Client: How can a binder suit a site where lysine and arginine side chains lie beside a hydrophobic patch? Charges need partners or water, while nonpolar surface favors close packing. My target is a DUF4258 domain-containing protein from Halobacterium, and my binder is a nanobody.

Target sequence: MSLSIPRDPSHYQLTIHAKQRRRERDIPLDAIAATIEEGEVRRTHKSGSRLFVGDVAGRDEPLGVVADVTDGDIQTVCWRTS

Starting nanobody: QVQLQESGGGLVQAGGSLTLSCAVSGLTFTDYSMGWFRQAPGKEREFVAAINSGGTGTYYTDSVKGRFTISRDNAKNTVFLQMNSLKPEDTAVYYCAANEVVGNRISTRENNYDYWGQGTQVTVSS

Predicted structure:
Amino acid sequence: MSLSIPRDPSHYQLTIHAKQRRRERDIPLDAIAATIEEGEVRRTHKSGSRLFVGDVAGRDEPLGVVADVTDGDIQTVCWRTS
Amino acid sequence: QVQLQESGGGLVQAGGSLTLSCAVSGLTFTDYSMGWFRQAPGKEREFVAAINSGGTGTYYTDSVKGRFTISRDNAKNTVFLQMNSLKPEDTAVYYCAANEVVGNRISTRENNYDYWGQGTQVTVSS
């Protein structure tokens, strides 16, 4: 049985850690939102957590957004190098 | 540099009204959900009201519903709290706070708010 994965960015909030990561890594807020909306969803090692992966205009690396889809906490964001 | 500056506090009789303002600078205002929190003497700071980044959604703690209205003016980078039918229990220092968001989410959790004003005192006499 798979979880229904919310694709509306309004379900999610950035944790303080994720805010720090996005600023350090120069990740635009609209790229995070778009990756949640349209990205490929992958499982992680943590129950209830998912990885969203999406392409971002003007960058070679796709964006990864790791979130707990039940409480809506975006745990981290990163450019994916492979 | 990010700054949040509250104004409009003061002394008012029970049943009266006040409008608080929070002028915001040093950030892209439309990337932020805005909130008001308050702290009465000897109590923990508590959530009062929030408005989403687009101004289309609001949320209020139960004790202020129907009496308080949060609004924002994105042209002036200002958030407001209209407080009507004030009670002595509303006496507190009121803080404006900003929460960076990716959507229309509102948070009642103090720890999600990135920037805080210095606070403005509201005193409601019986």

Consultant: All structures and binding effects here come from computed models of the complex, not from measurement. Numbering is sequential along each chain, with no antibody scheme. The nanobody meets the target mainly through its CDR3 loop, and each mutant is built on and compared with the current lead, the best design so far.

Client: Binder Asn112 hydrogen-bonds through its backbone to target Lys19. In which direction does asparagine 112 to aspartate push binding?

Consultant: Upward, by prediction, so this mutant becomes the current lead. Asp112 keeps the backbone bond and also rests against target Gln13. A negative charge near the lysine may help, although no salt bridge appears.

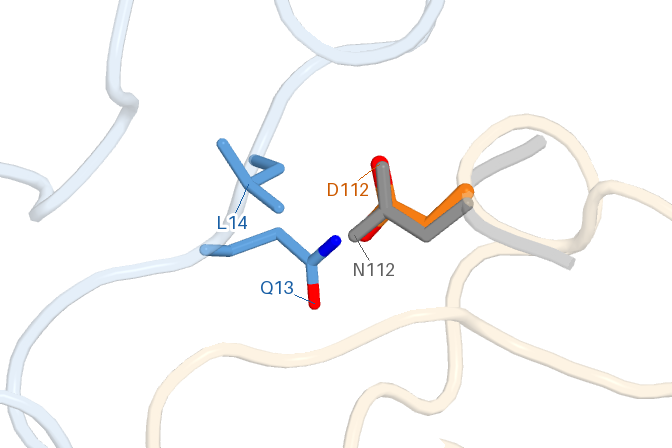
Asparagine 112 to aspartate, with the old side chain gray, the new one orange, and target Gln13 and Leu14 blue. In every panel, a dashed line is a polar contact in that particular model; only those that persist from model to model count as bonds in the text.

Client: Binder Glu100 forms salt bridges with target Arg22 and Arg23, lies against target Lys19 and Leu29, and bonds to that lysine through its backbone. Is glutamate 100 to tyrosine expected to keep, gain or lose binding?

Consultant: Likely to lose a great deal. The mutant has no reliable modelled placement on the target. Presumably a bulky, neutral ring cannot replace a carboxylate that pairs with arginines.

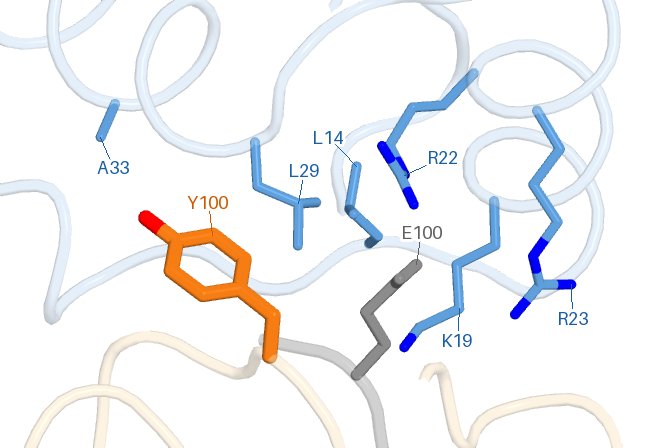
Glutamate 100 to tyrosine, with target Lys19, Arg22, Arg23 and Leu29.

Client: Binder Arg105 hydrogen-bonds to the backbone of target His11 and Asp71 and leans on target Tyr12 and Gln13. Is arginine 105 to leucine likely to strengthen binding?

Consultant: No, it probably weakens it greatly. Leu105 retains only the Gln13 contact, and losses elsewhere include the salt bridge from binder Arg109 to target Asp73. Leucine's side chain cannot hydrogen-bond, which may loosen this stretch of the loop.

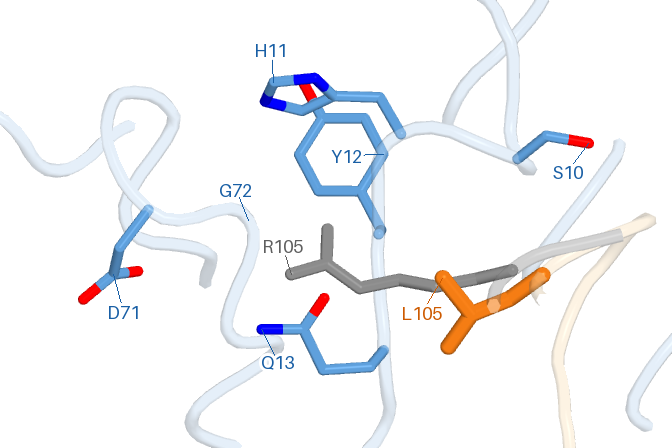
Arginine 105 to leucine, with target His11, Tyr12, Gln13 and Asp71.

Client: Binder Val102 nestles against target Pro9, Leu14 and Ile32. Which way does valine 102 to threonine push binding?

Consultant: Sharply downward, in the prediction. Thr102 still meets Leu14 and Ile32 but loses Pro9. Threonine is about the size of valine, so the likely cost is placing a hydroxyl among nonpolar groups that cannot replace its bonds to water.

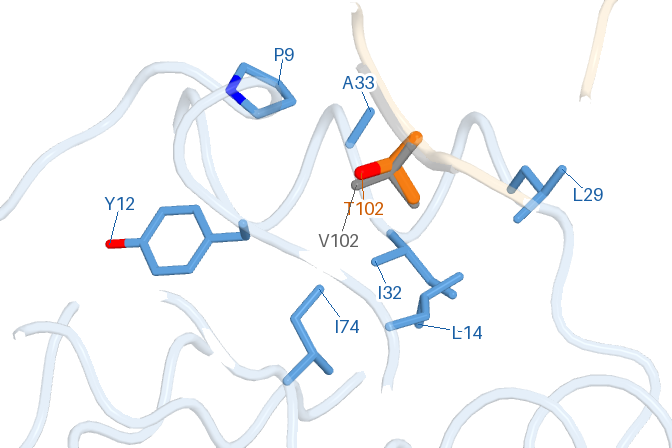
Valine 102 to threonine, with target Pro9, Leu14 and Ile32.

Client: Binder Asn99 hydrogen-bonds to target Gln13 and Lys19. Should I expect asparagine 99 to leucine to keep, gain or lose binding?

Consultant: Expect a loss. Leu99 only grazes Lys19, and neighboring contacts shift, with binder Glu100 losing its backbone bond to that lysine. Leucine has roughly the right shape, but the amide's hydrogen bonds appear to matter more.

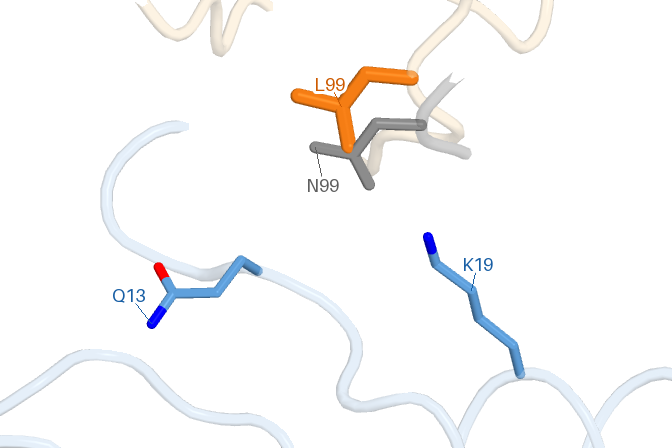
Asparagine 99 to leucine, with target Gln13 and Lys19.

Client: Returning to binder Glu100 and its salt bridges with target Arg22 and Arg23, is glutamate 100 to aspartate likely to strengthen binding?

Consultant: No, it probably weakens it severely, and no dependable binding arrangement emerges. Aspartate keeps the charge but is a methylene shorter, which suggests that the acid also needs enough reach.

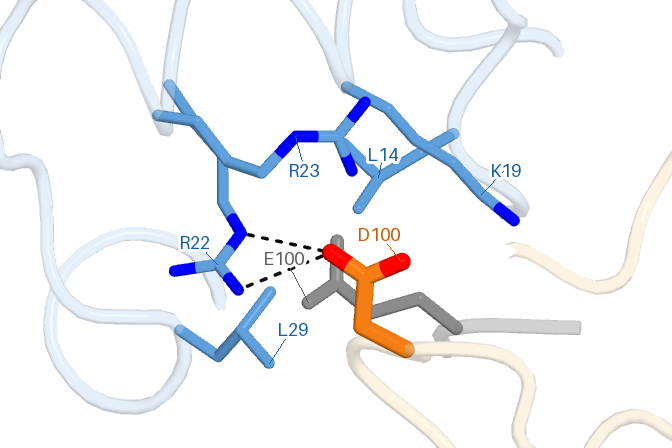
Glutamate 100 to aspartate, with target Lys19, Arg22 and Arg23.

Client: Binder Asp112 touches target Gln13 and bonds through its backbone to target Lys19. In which direction does aspartate 112 to glycine push binding?

Consultant: Far downward, as modelled. The backbone bond survives, but the Gln13 contact goes. Binder Asn99 also loses its bond to Gln13, and binder Arg109 its bridge to target Asp73. Removing the charge and making the loop more flexible could both contribute.

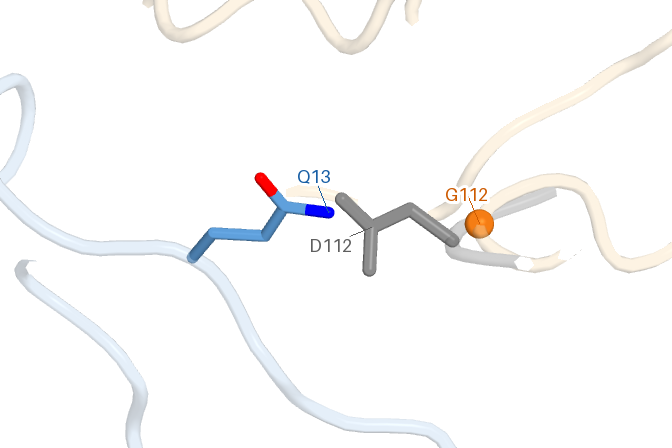
Aspartate 112 to glycine, with target Gln13.

Client: Binder Asn99 and Asp112 both contact target Gln13 and Lys19. Is asparagine 99 to aspartate together with aspartate 112 to histidine expected to keep, gain or lose binding?

Consultant: Likely to lose heavily. Asp99 forms a salt bridge with Lys19 and His112 keeps the backbone bond, but neither holds Gln13, which now bonds to binder Arg105. This mutant alone cannot tell us which substitution is responsible.

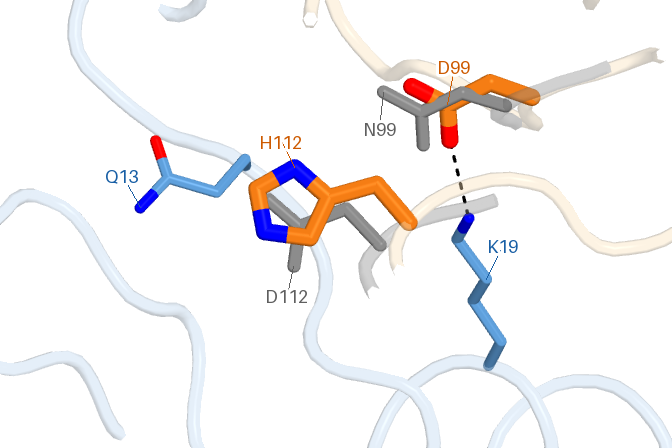
Asparagine 99 to aspartate and aspartate 112 to histidine, with target Gln13 and Lys19.

Client: Binder Glu100 pairs with the target arginines, while binder Asp112 meets target Gln13 and Lys19. Is glutamate 100 to aspartate plus aspartate 112 to tyrosine likely to strengthen binding?

Consultant: No, it probably weakens it greatly, leaving the complex too uncertain to read contacts from. Asp100 does that by itself, so the tyrosine's effect is unknown.

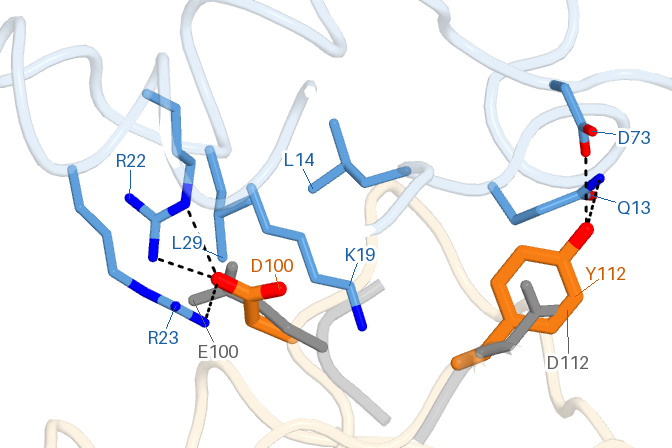
Glutamate 100 to aspartate and aspartate 112 to tyrosine, with target Gln13, Lys19, Arg22 and Arg23.

Client: Which way does asparagine 99 to aspartate alone push binding, given the binder amide's hydrogen bonds to target Gln13 and Lys19?

Consultant: Downward, by prediction. Asp99 gains a salt bridge to Lys19 but gives up Gln13, and binder Val102 slips off target Leu14. Asparagine can donate as well as accept hydrogen bonds, which may suit this spot better than a charge. The loss is milder than with His112 included, suggesting that the histidine carries its own cost.

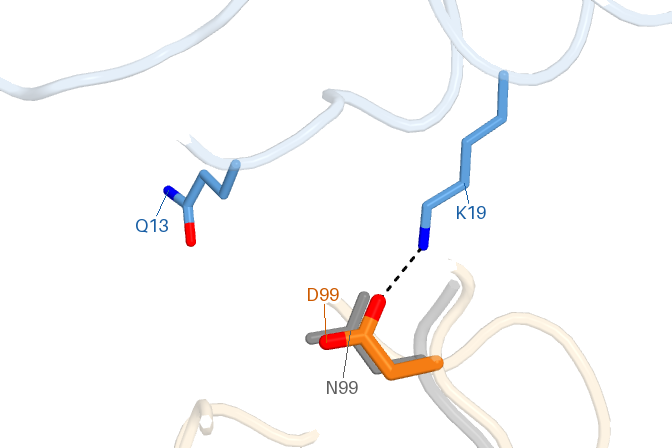
Asparagine 99 to aspartate, with target Gln13 and Lys19.

Client: Binder Tyr113 just brushes target Ile16, and binder Asp114 forms salt bridges with target Lys19 and Arg23. Should tyrosine 113 to leucine with aspartate 114 to tryptophan keep, gain or lose binding?

Consultant: It is likely to lose binding. Leu113 settles against target Lys19, Gln20 and Arg23, and binder Tyr32 reaches target Arg22 and Leu29. However, Trp114 hardly meets Arg23, and binder Asn99, Glu100 and Asn104 lose hydrogen bonds. The new contacts apparently do not repay those bonds and the missing salt bridges, though the substitutions cannot be judged separately.

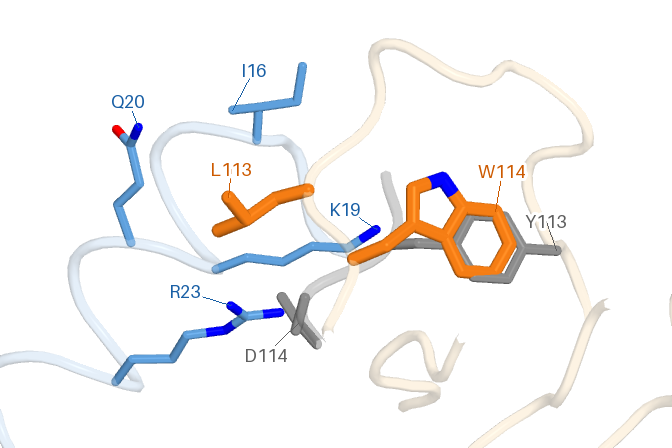
Tyrosine 113 to leucine and aspartate 114 to tryptophan, with the old binder laid onto the new pose beside target Ile16, Lys19, Gln20 and Arg23.

Client: Binder Gly103 skims target Pro9 and Ser10, and binder Arg109 pairs with target Asp73. Is glycine 103 to phenylalanine with arginine 109 to leucine likely to strengthen binding?

Consultant: No, it probably weakens it a great deal, and no trustworthy complex results. The ring may crowd the interface, the lost charge pair may matter, or both.

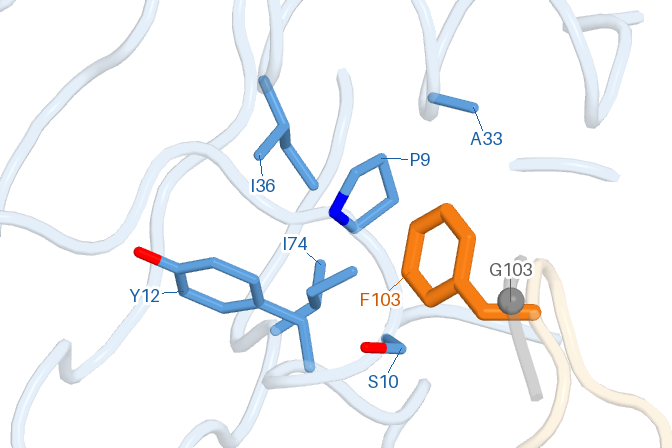
Glycine 103 to phenylalanine, with target Pro9, Ser10, Tyr12 and Ile36.

Client: Besides pairing with the arginines, binder Glu100 lies along target Lys19 and Leu29. In which direction does glutamate 100 to phenylalanine push binding?

Consultant: Steeply downward, according to the model, which cannot place this mutant with confidence. As with tyrosine, a ring seems a poor substitute for a long acidic side chain.

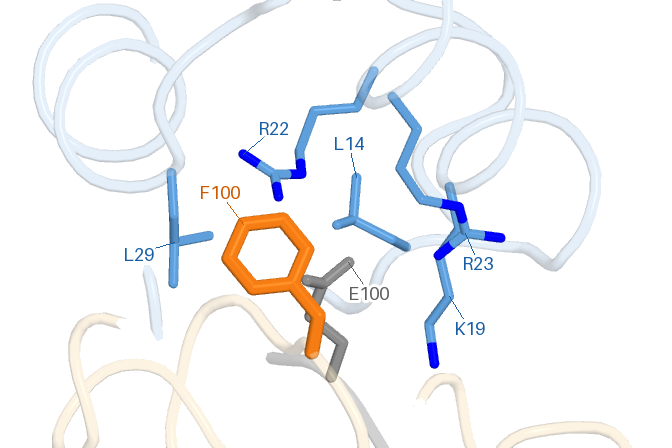
Glutamate 100 to phenylalanine, with target Lys19, Arg22, Arg23 and Leu29.

Client: Binder Asp114 rests on target Lys19 and forms salt bridges with it and target Arg23. Is aspartate 114 to glutamate expected to keep, gain or lose binding?

Consultant: Likely to gain, and Glu114 joins Asp112 in the current lead. Its partners are unchanged, and binder Arg105 loses contact with target Tyr12, so the contacts do not explain the gain. The longer chain may allow a more relaxed pairing.

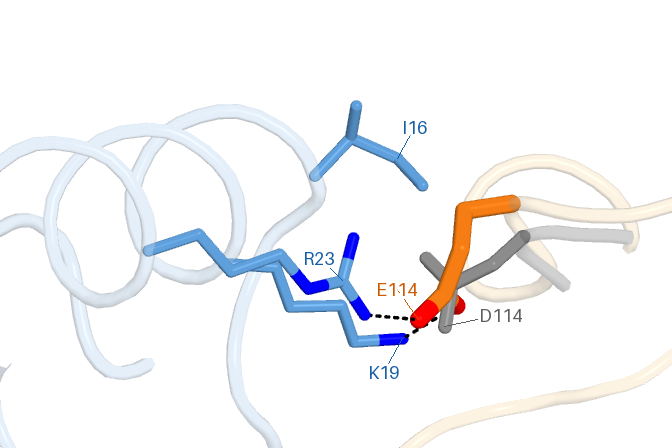
Aspartate 114 to glutamate, with target Ile16, Lys19 and Arg23.

Client: Binder Asn104 bonds through its backbone to target Ser10, and binder Tyr115 scarcely reaches target Arg23. Is asparagine 104 to proline with tyrosine 115 to leucine likely to strengthen binding?

Consultant: No, it probably weakens it sharply. Pro104 touches Ser10 without the hydrogen bond, Leu115 makes no consistent contact, and binder Glu100 loses its backbone bond to target Lys19. Proline lacks a backbone NH and restricts loop shape, a plausible cause, but the leucine may share the blame.

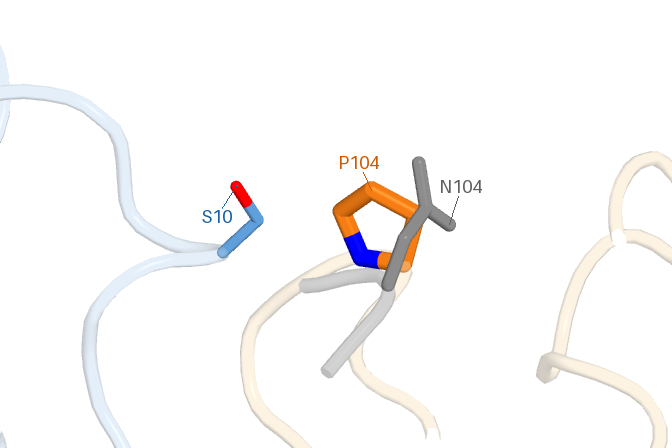
Asparagine 104 to proline, with target Ser10.

Client: Binder Val102 sits against target Pro9, Leu14 and Ile32, with binder Tyr115 at the fringe of target Arg23. Which way does valine 102 to isoleucine plus tyrosine 115 to tryptophan push binding?

Consultant: Upward, as predicted by the model, and both enter the current lead. Ile102 keeps valine's partners and adds target Leu29 and Ala33, while Trp115 stays marginal and binder Glu100 loses its backbone bond to target Lys19. Fuller packing of the hydrophobic patch is a reasonable explanation, although neither substitution is isolated.

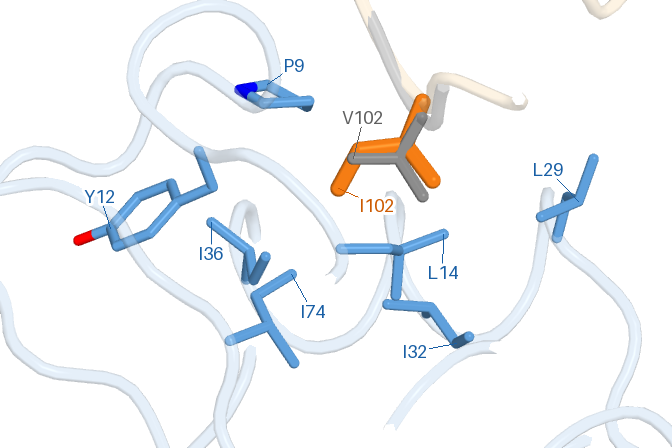
Valine 102 to isoleucine, with target Pro9, Leu14, Leu29 and Ile32.

Client: Binder Arg105 now touches target Gln13 and bonds to the backbone of target His11 and Asp71. Is arginine 105 to histidine expected to keep, gain or lose binding?

Consultant: Likely to gain, so His105 is carried into the current lead. It trades arginine's hydrogen bonds for bonds to target Gln13 and the backbone of target Ser10, and it fits against both residues and target Tyr12. A compact polar ring seems to combine packing with the bonding that leucine lacks.

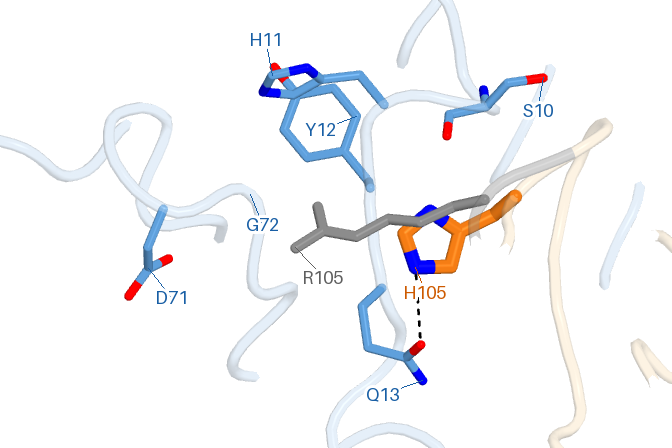
Arginine 105 to histidine, with target Ser10, His11, Tyr12, Gln13 and Asp71.

Client: Given those contacts of binder His105 with target Ser10, Tyr12 and Gln13, is histidine 105 to serine likely to strengthen binding?

Consultant: No, it probably weakens it greatly. Ser105 touches only Ser10, and binder Asn99 and Asp112 both lose Gln13. Serine is polar but presumably too short to span this surface.

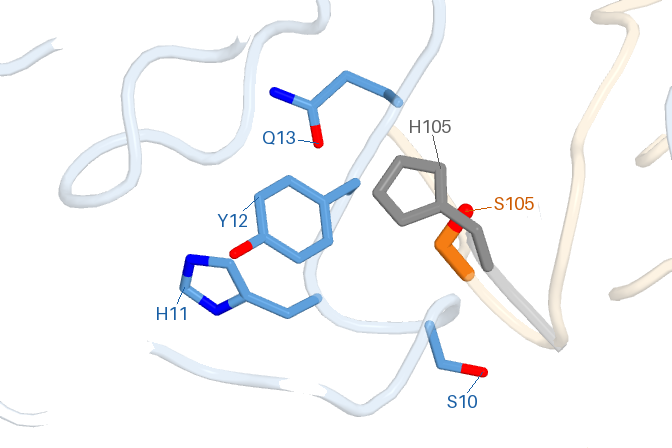
Histidine 105 to serine, with target Ser10, His11, Tyr12 and Gln13.

Client: Which design is best overall?

Consultant: The one carrying Ile102, His105, Asp112, Glu114 and Trp115. Its predicted binding is far better than the starting nanobody's, and its interface is modelled with confidence.

Final sequence: QVQLQESGGGLVQAGGSLTLSCAVSGLTFTDYSMGWFRQAPGKEREFVAAINSGGTGTYYTDSVKGRFTISRDNAKNTVFLQMNSLKPEDTAVYYCAANEVIGNHISTRENDYEWWGQGTQVTVSS

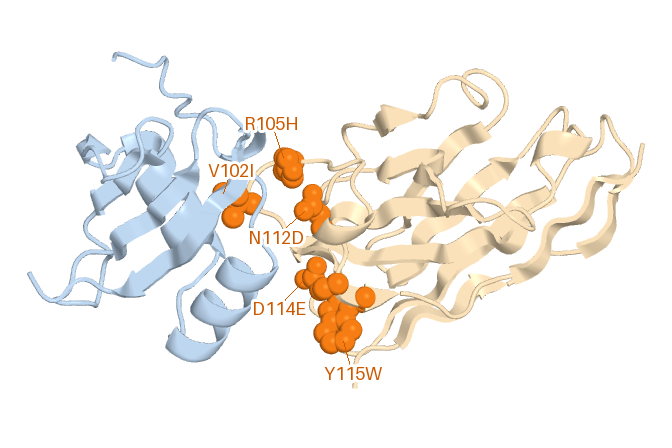
The whole final complex, with the target pale blue, the binder pale orange, and side chains that differ from the start as orange spheres.

Client: What does this target want from a binder?

Consultant: The predictions favor long acidic side chains facing its basic patch. In the final model, binder Glu100 pairs with target Arg22 and Arg23, and binder Glu114 with target Lys19. They also favor a branched nonpolar residue at binder position 102, where isoleucine ends up against target Pro9, Leu29 and Ala33.

Around target Gln13, they favor an amide at binder position 99, aspartate at 112, and at 105 a residue that both packs and hydrogen-bonds, histidine being the best of those tried. Binder Asn104's backbone bond to target Ser10 and binder Arg109's bridge to target Asp73 look worth keeping, though those positions change only in paired substitutions.

On the binder, the predictions argue against a ring or a shorter acid at 100, a hydroxyl at 102, leucine or aspartate at 99, leucine or serine at 105, and glycine at 112. Matching the target's charge appears to help only when length and hydrogen bonding also fit.